We began with a 79-residue minibinder that the modelling could not seat with any confidence on its target, a DNA binding protein from Betaproteobacteria. All the structures and binding outcomes that follow were estimated by computation, and none was measured.

The target, possibly one domain of the full protein, had this sequence: MPPEPPASCSDAPVWLLNSPIITTNGLFRCRTISLDEARALVAEQGFESAIGHALTATVLSDLLAIDCPVRRFEFQQAQGQLAIVFRLAQRIAEGLVLHDRAAIEKVGYSFLLLSREE

The starting binder had this one: GIRIPENADYGSVIRKKNGKYFTLQLRLETDENGERRRAYRVASFDNAEDAFPLDFEPLLRTEDLEEAVKFFEELIERN

Predicted complex (target, then binder):
Amino acid sequence: MPPEPPASCSDAPVWLLNSPIITTNGLFRCRTISLDEARALVAEQGFESAIGHALTATVLSDLLAIDCPVRRFEFQQAQGQLAIVFRLAQRIAEGLVLHDRAAIEKVGYSFLLLSREE
Amino acid sequence: GIRIPENADYGSVIRKKNGKYFTLQLRLETDENGERRRAYRVASFDNAEDAFPLDFEPLLRTEDLEEAVKFFEELIERN
């Protein structure tokens, strides 16, 4: 039998969030990551959605080149789980859809990588 | 134990305990002469949203990691 994968925790899907959700006591680590880093993580590990708003899911799908579903899910981060926190830099009216990359870049956005160590 | 990446330009460790958030942040700061320094900033907050911005007012700012970790741990222990 082949040996187990060397990085089983790093092979788990990354969670997509639109806010830094820390709902349990613990020790957490975060850092800013680039769009390229976020894309690489999603491509390498797959993803799960905790994105509860359609506009956010649409924008994130375009940026990461994925089909991010809207999923109202109360994410509680466990040890070994990675989360990417996506934020738009400006408020966008609900119902407005950003249809191209230039509009998204004009609004601005950021990604944080959030992990739990304890 | 608390591990801070020494080669990172920015990162935070957040402890959530008893409804409070305690942050130890590594930040690359630029002084008035354009020189960049790695600094550690420690604070506490009542909500998670305040613990992530780069612009919080620290309870301690130091360039000494061991000092920052000690302060962070003592702050948490006190609460």

Each variant made one swap in the current lead, meaning the best design up to that point, and was judged against it.

With p.Arg15Thr, in the binder's first strand, the predicted association with the target seemed to deteriorate. A long, positively charged side chain had become a short, neutral one. Either the reach or the charge may have mattered, but neither design had a reliable placement from which to tell.

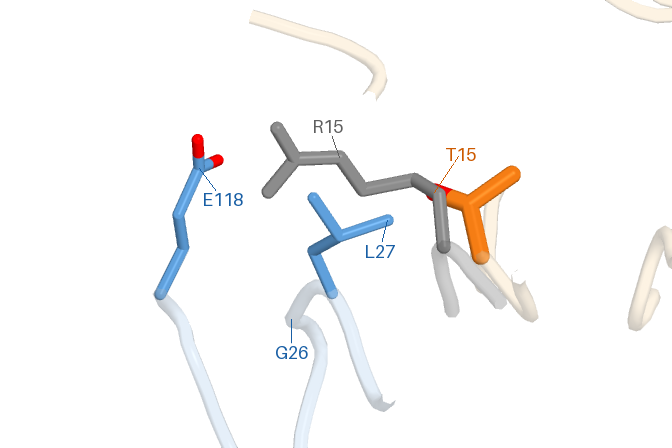
The p.Arg15Thr swap near target Gly26, Leu27 and Glu118, with the old side chain in gray, the new one in orange and target residues in blue. Only one of the repeated predictions is pictured each time, with dashes for its possible hydrogen bonds; the discussion ignores those that don't recur across predictions.

Think of p.Lys16Gly, one step along that strand, as a downgrade to predicted binding. Glycine has no side chain and tends to loosen a strand, which could have been the cost, although the binder's position remained too uncertain to show it. The starting design stayed.

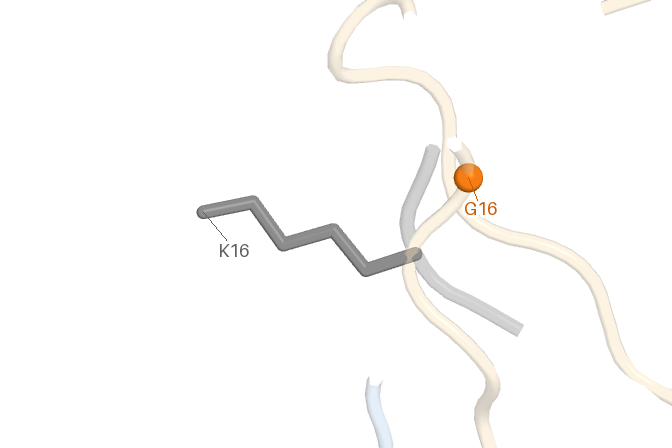
The p.Lys16Gly swap, with the old binder laid onto the new pose and no target residue close enough to draw.

Scoring p.Ile14Val, also in the first strand, suggested poorer predicted binding to the target. Valine kept the branched shape that suits a strand but gave up one carbon, so perhaps a little hydrophobic bulk was missed. There were no dependable contacts to check, and the swap was dropped.

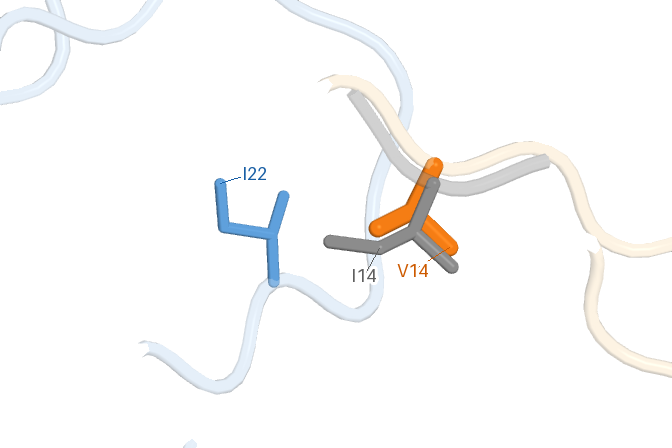
The p.Ile14Val swap near target Ile22, with the old binder laid onto the new pose.

In a loop near the binder's amino terminus, p.Pro5Arg seemed to leave computed affinity intact. Trading a rigid ring for a flexible, charged side chain did not settle the binder on the target, and the proline was retained.

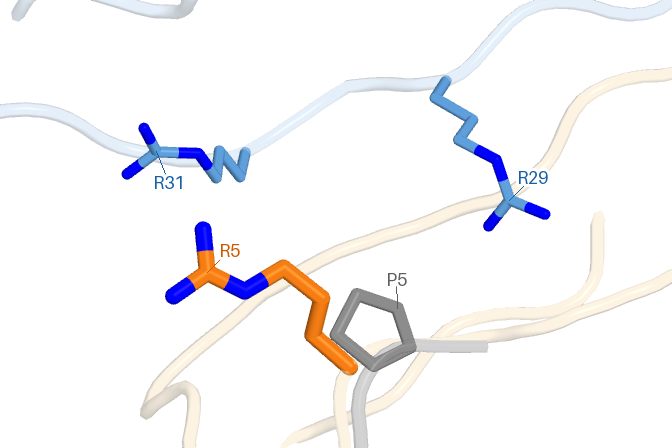
The p.Pro5Arg swap with target Arg29 and Arg31.

Upon p.Arg15Lys, back in the first strand, the complex was predicted to form about as readily. The placement was still unresolved, but lysine was tolerated where threonine had not been, which hinted that a long, positive side chain suited this position. With nothing gained, the binder kept Arg15.

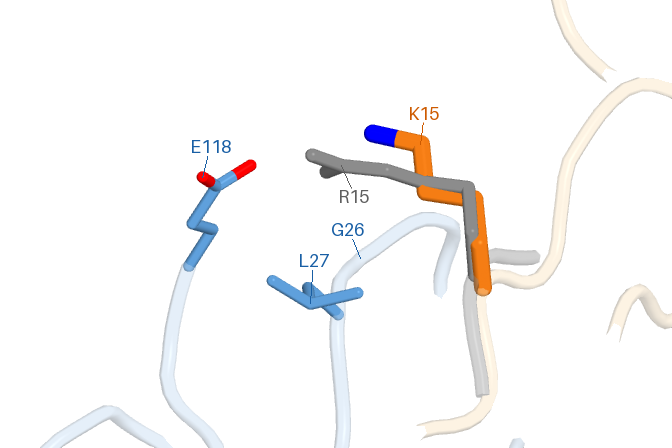
The p.Arg15Lys swap with target Gly26, Leu27 and Glu118.

The p.Ala8Pro substitution, in the loop ahead of the first strand, enhanced predicted affinity for the target, and this variant became the current lead. The binder now took up a definite position, yet its Pro8 made no consistent contact with the target. Proline restricts the backbone, so it may have helped indirectly, by steadying the approach to the strand.

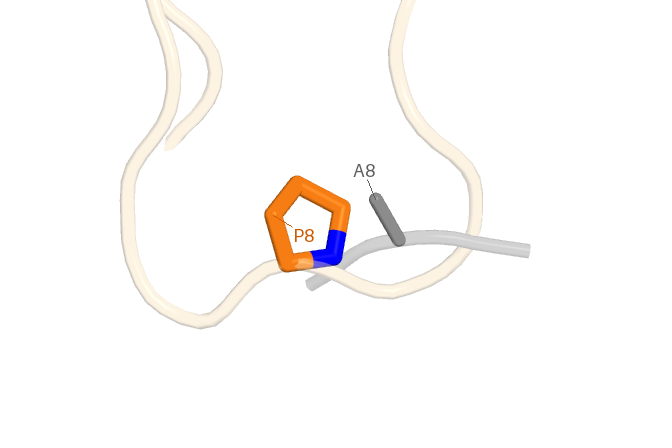
The p.Ala8Pro swap, with no target residue close enough to draw.

With p.Lys16Phe, the modelled association seemed to improve greatly. The binder's Lys16 had lain against the target loop of Ile22, Thr23, Thr24 and Asn25, hydrogen bonding to Asn25, while its backbone paired with that of target Gly26. Phe16 kept the backbone bond and still rested against Ile22, Thr23 and Thr24. It let go of Asn25, but the binder's Asn18 took up that residue with new hydrogen bonds, one through its backbone.

A plausible reading is that a broad, nonpolar ring covered this loop better than a flexible, charged chain, while a neighbour took over the polar work. Phe16 joined Pro8 in the current lead.

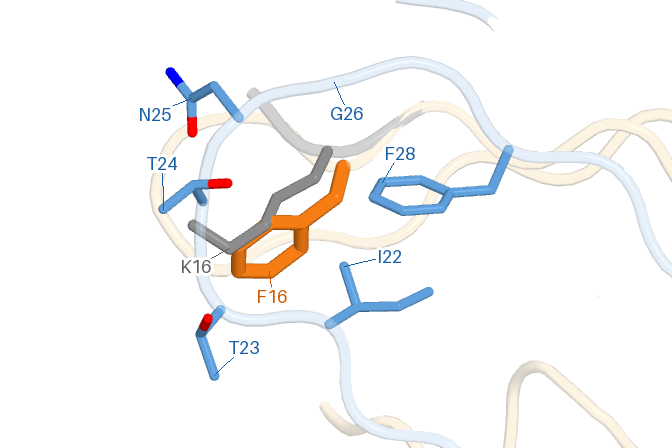
The p.Lys16Phe swap with target Ile22, Thr23, Thr24, Asn25, Gly26 and Phe28.

Think of p.Arg15Tyr, next door, as a large downgrade to predicted binding. The binder's Arg15 had leaned on target Gly26 and Leu27 and formed a salt bridge with target Glu118. Tyrosine preserved the first two contacts but, being neutral, could not make the bridge. That pointed to charge as the missing ingredient, in keeping with the earlier threonine and lysine variants. Arginine stayed.

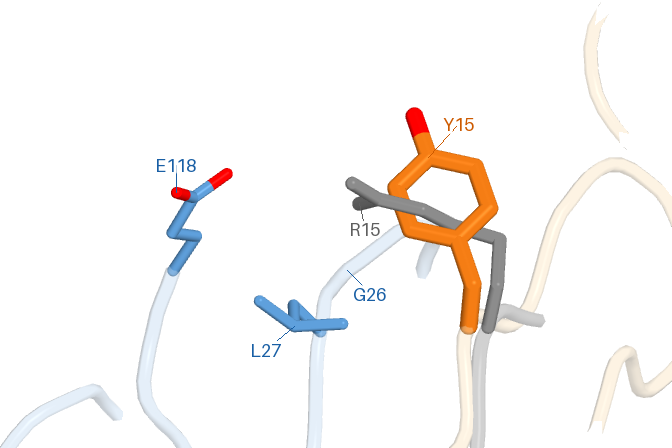
The p.Arg15Tyr swap with target Gly26, Leu27 and Glu118.

Scoring p.Ala48Glu, in a loop much further along the binder, suggested better predicted binding to the target. Alanine had made no lasting contact, whereas glutamate reached across to rest on target Pro20. Elsewhere, the binder's Val13 gained a contact with target Arg29. The longer side chain may have added a foothold away from the strand and helped seat the whole binder. Glu48 was carried forward with Pro8 and Phe16.

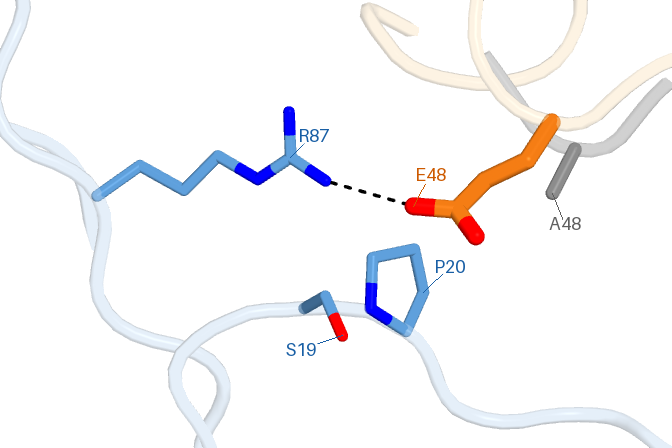
The p.Ala48Glu swap with target Ser19, Pro20 and Arg87.

Tried on this new lead, p.Arg15Tyr seemed to diminish computed affinity. Arginine had been touching target Leu27 and pairing with target Glu118. Tyrosine touched both Gly26 and Leu27 but forfeited the salt bridge, and the binder's Phe52 also lost its contact with target Leu112. The same swap had now fallen short in two backgrounds, which strengthened the inference that a ring could not stand in for the charge. It was set aside.

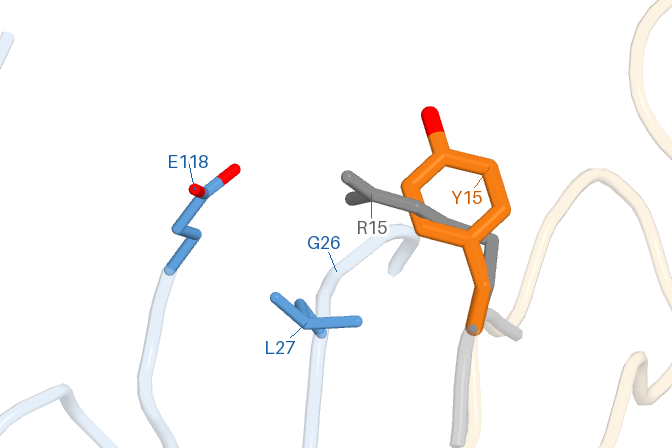
The p.Arg15Tyr swap in the binder carrying Glu48, with target Gly26, Leu27 and Glu118.

Upon p.Leu54Asn, in a binder loop, the complex was predicted to form less readily. Leucine had nestled against target Cys30, while asparagine left that residue and only grazed target Thr32. The two side chains are similar in size, so the likely problem was polarity: an amide is a poor partner for a largely nonpolar cysteine. The current lead kept Leu54.

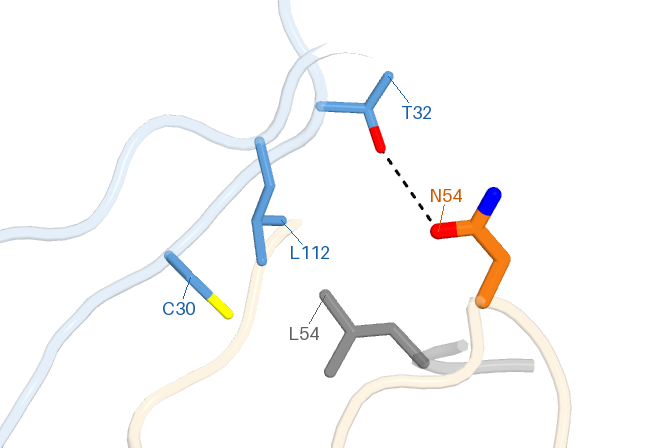
The p.Leu54Asn swap with target Cys30, Thr32 and Leu112.

The p.Phe52Tyr substitution, at a nearby loop position, sharply reduced predicted affinity for the target. The binder's Phe52 had sat against a hydrophobic patch made of target Pro20, Ile22 and Leu112, and tyrosine held on to Leu112 alone. New hydrogen bonds did appear, from the binder's Tyr21 to the backbone of target Ile22 and from the binder's Glu48 to the backbone of target Ile21 and Ile22, but they did not make up the loss.

Burying a hydroxyl among nonpolar groups is costly, and that one added group may have pushed the ring out of its seat. Phenylalanine remained.

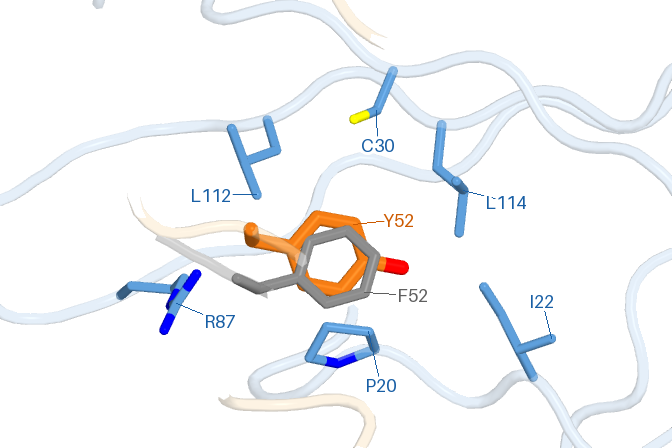
The p.Phe52Tyr swap with target Pro20, Ile22, Cys30, Arg87, Leu112 and Leu114.

With p.Arg3Met, in the binder's amino-terminal loop, the predicted association seemed to hold. Arg3 had formed a salt bridge with target Glu117 and a backbone hydrogen bond to target Arg29, but it had also brought its positive charge close to that same arginine. Methionine had no persistent contact at all. Losing an attraction and a repulsion together may have roughly cancelled out, and the current lead was unchanged.

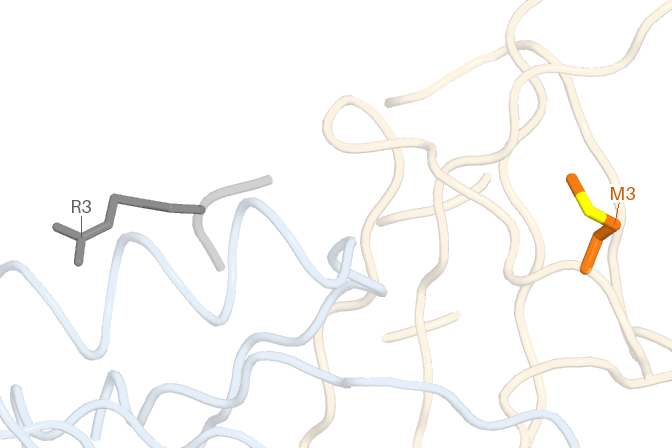
The p.Arg3Met swap, with the old binder laid onto the new pose and no target residue near enough to show.

Think of p.Ile14Trp, in the first strand, as a severe downgrade to expected binding. The binder's Ile14 had paired backbone to backbone with target Phe28 and set its side chain against target Cys30. With tryptophan there, the binder could no longer be placed reliably. The big ring probably crowded the meeting of the two strands, and since the smaller valine had also lost ground earlier, the position appeared sensitive to size in both directions. Isoleucine was kept.

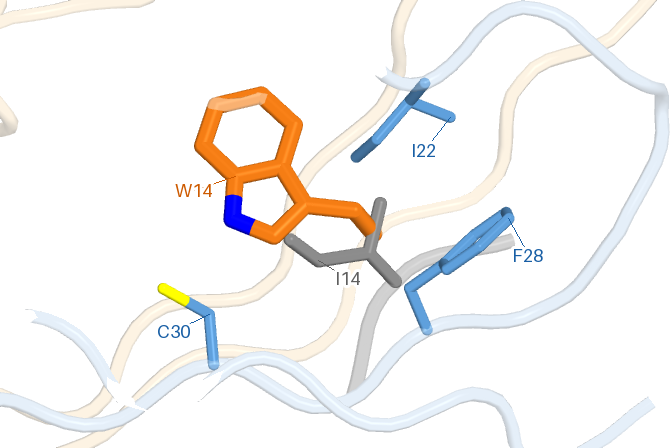
The p.Ile14Trp swap with target Ile22, Phe28 and Cys30.

Scoring p.Phe16Thr suggested much poorer predicted binding to the target. Threonine kept the backbone pairing with target Gly26 and the contact with Ile22, and it added a contact with target Phe28 and hydrogen bonds to the backbone of Thr24 and Gly26. However, the ring's snug fit over target Thr23 and Thr24 was gone, and the binder's Asn18 lost a hydrogen bond to target Asn25. Covering this loop apparently counted for more than adding polar bonds to it, which would also fit the setback with glycine. Phe16 stayed.

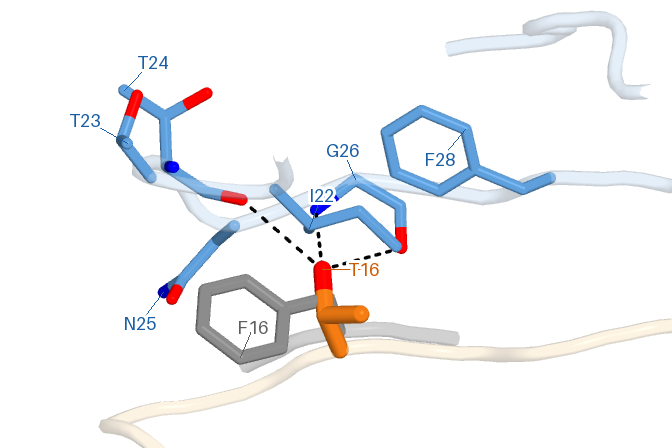
The p.Phe16Thr swap with target Ile22, Thr23, Thr24, Asn25, Gly26 and Phe28.

Earlier in the same strand, p.Ser12Gln seemed to diminish modelled affinity. The binder's Ser12 had shared a backbone hydrogen bond with target Cys30. Glutamine kept it and also laid its side chain on that cysteine, but the binder's Val13 came away from target Arg29. The larger residue may have gained its own contact at its neighbour's expense, and the swap was not adopted.

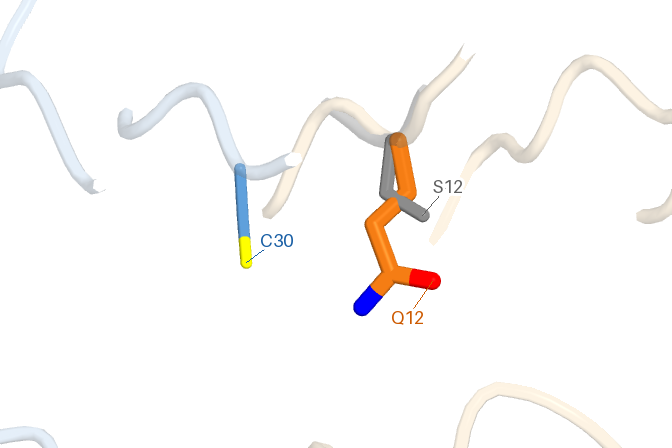
The p.Ser12Gln swap with target Cys30.

Upon p.Arg3Lys, the complex was expected to form about as readily. Lysine preserved the positive charge, yet it kept none of arginine's interactions with target Arg29 and Glu117 and found no stable partner of its own. Together with the methionine variant, this implied that the binder's Arg3 contributed little overall, despite its salt bridge. The current lead stood.

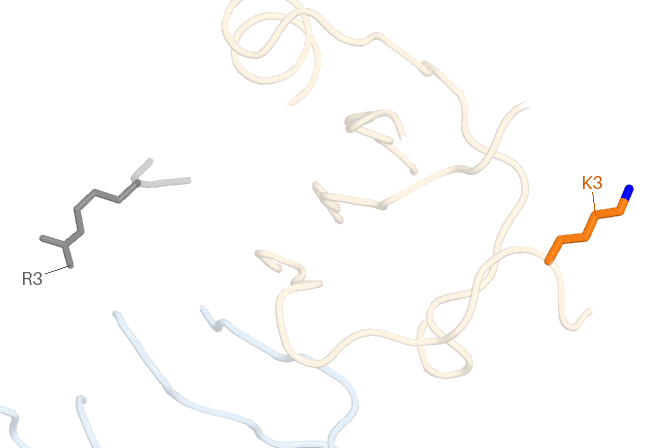
The p.Arg3Lys swap, with the old binder laid onto the new pose and no target residue within drawing distance.

The p.Glu48Asp substitution reduced predicted affinity for the target. Glutamate had rested against target Pro20, and aspartate, with the same charge on a chain one carbon shorter, merely brushed it. As alanine had also done worse than glutamate, reach seemed the best explanation, and negative charge alone was evidently not enough. The binder kept Glu48.

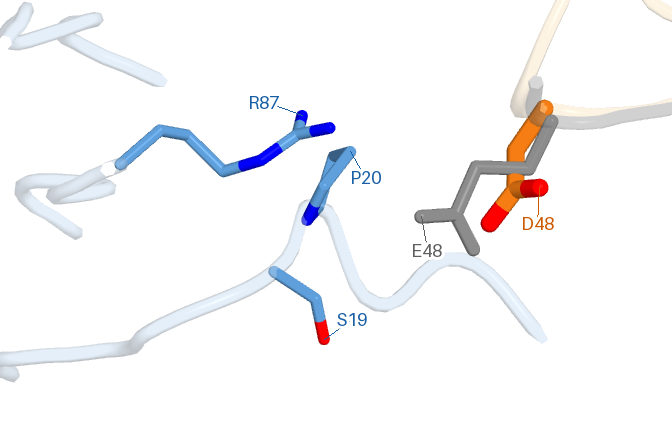
The p.Glu48Asp swap with target Ser19, Pro20 and Arg87.

The best design overall was therefore p.Ala8Pro + p.Lys16Phe + p.Ala48Glu. It was predicted to bind far better than the starting design, and its interface was modelled with confidence.

Its sequence was: GIRIPENPDYGSVIRFKNGKYFTLQLRLETDENGERRRAYRVASFDNEEDAFPLDFEPLLRTEDLEEAVKFFEELIERN

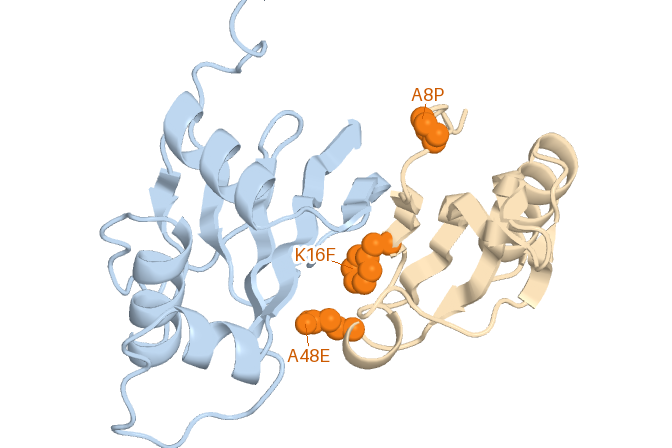
The whole final complex, with the target in pale blue, the binder in pale orange and the side chains that differ from the start as orange spheres.

So what did this target want from a binder? The predictions favored a strand laid alongside the target's own, with binder residues 12, 14 and 16 bonding backbone to backbone with target Cys30, Phe28 and Gly26. Along that binder strand they preferred a small serine at 12, a medium, branched isoleucine at 14, a long positive side chain at 15 to meet target Glu118, and phenylalanine at 16 to cover the target loop from Ile22 to Thr24. The binder's Ile2, Val13 and Asn18 supplied supporting contacts, though no swap tested them.

In the binder's loops, the predictions favored phenylalanine at 52 for the patch of target Pro20, Ile22 and Leu112, a nonpolar leucine at 54 for target Cys30, and the reach of glutamate at 48 for target Pro20. Proline at 8 seemed to help from outside the interface, while positions 3 and 5 tolerated the swaps tried.

The changes to avoid, by these predictions, were removing the charge at binder position 15, shrinking 16 or 48, resizing 14, enlarging 12, and bringing polar groups to 52 or 54. Extra hydrogen bonds did not rescue the variants that gave up a phenylalanine's close fit.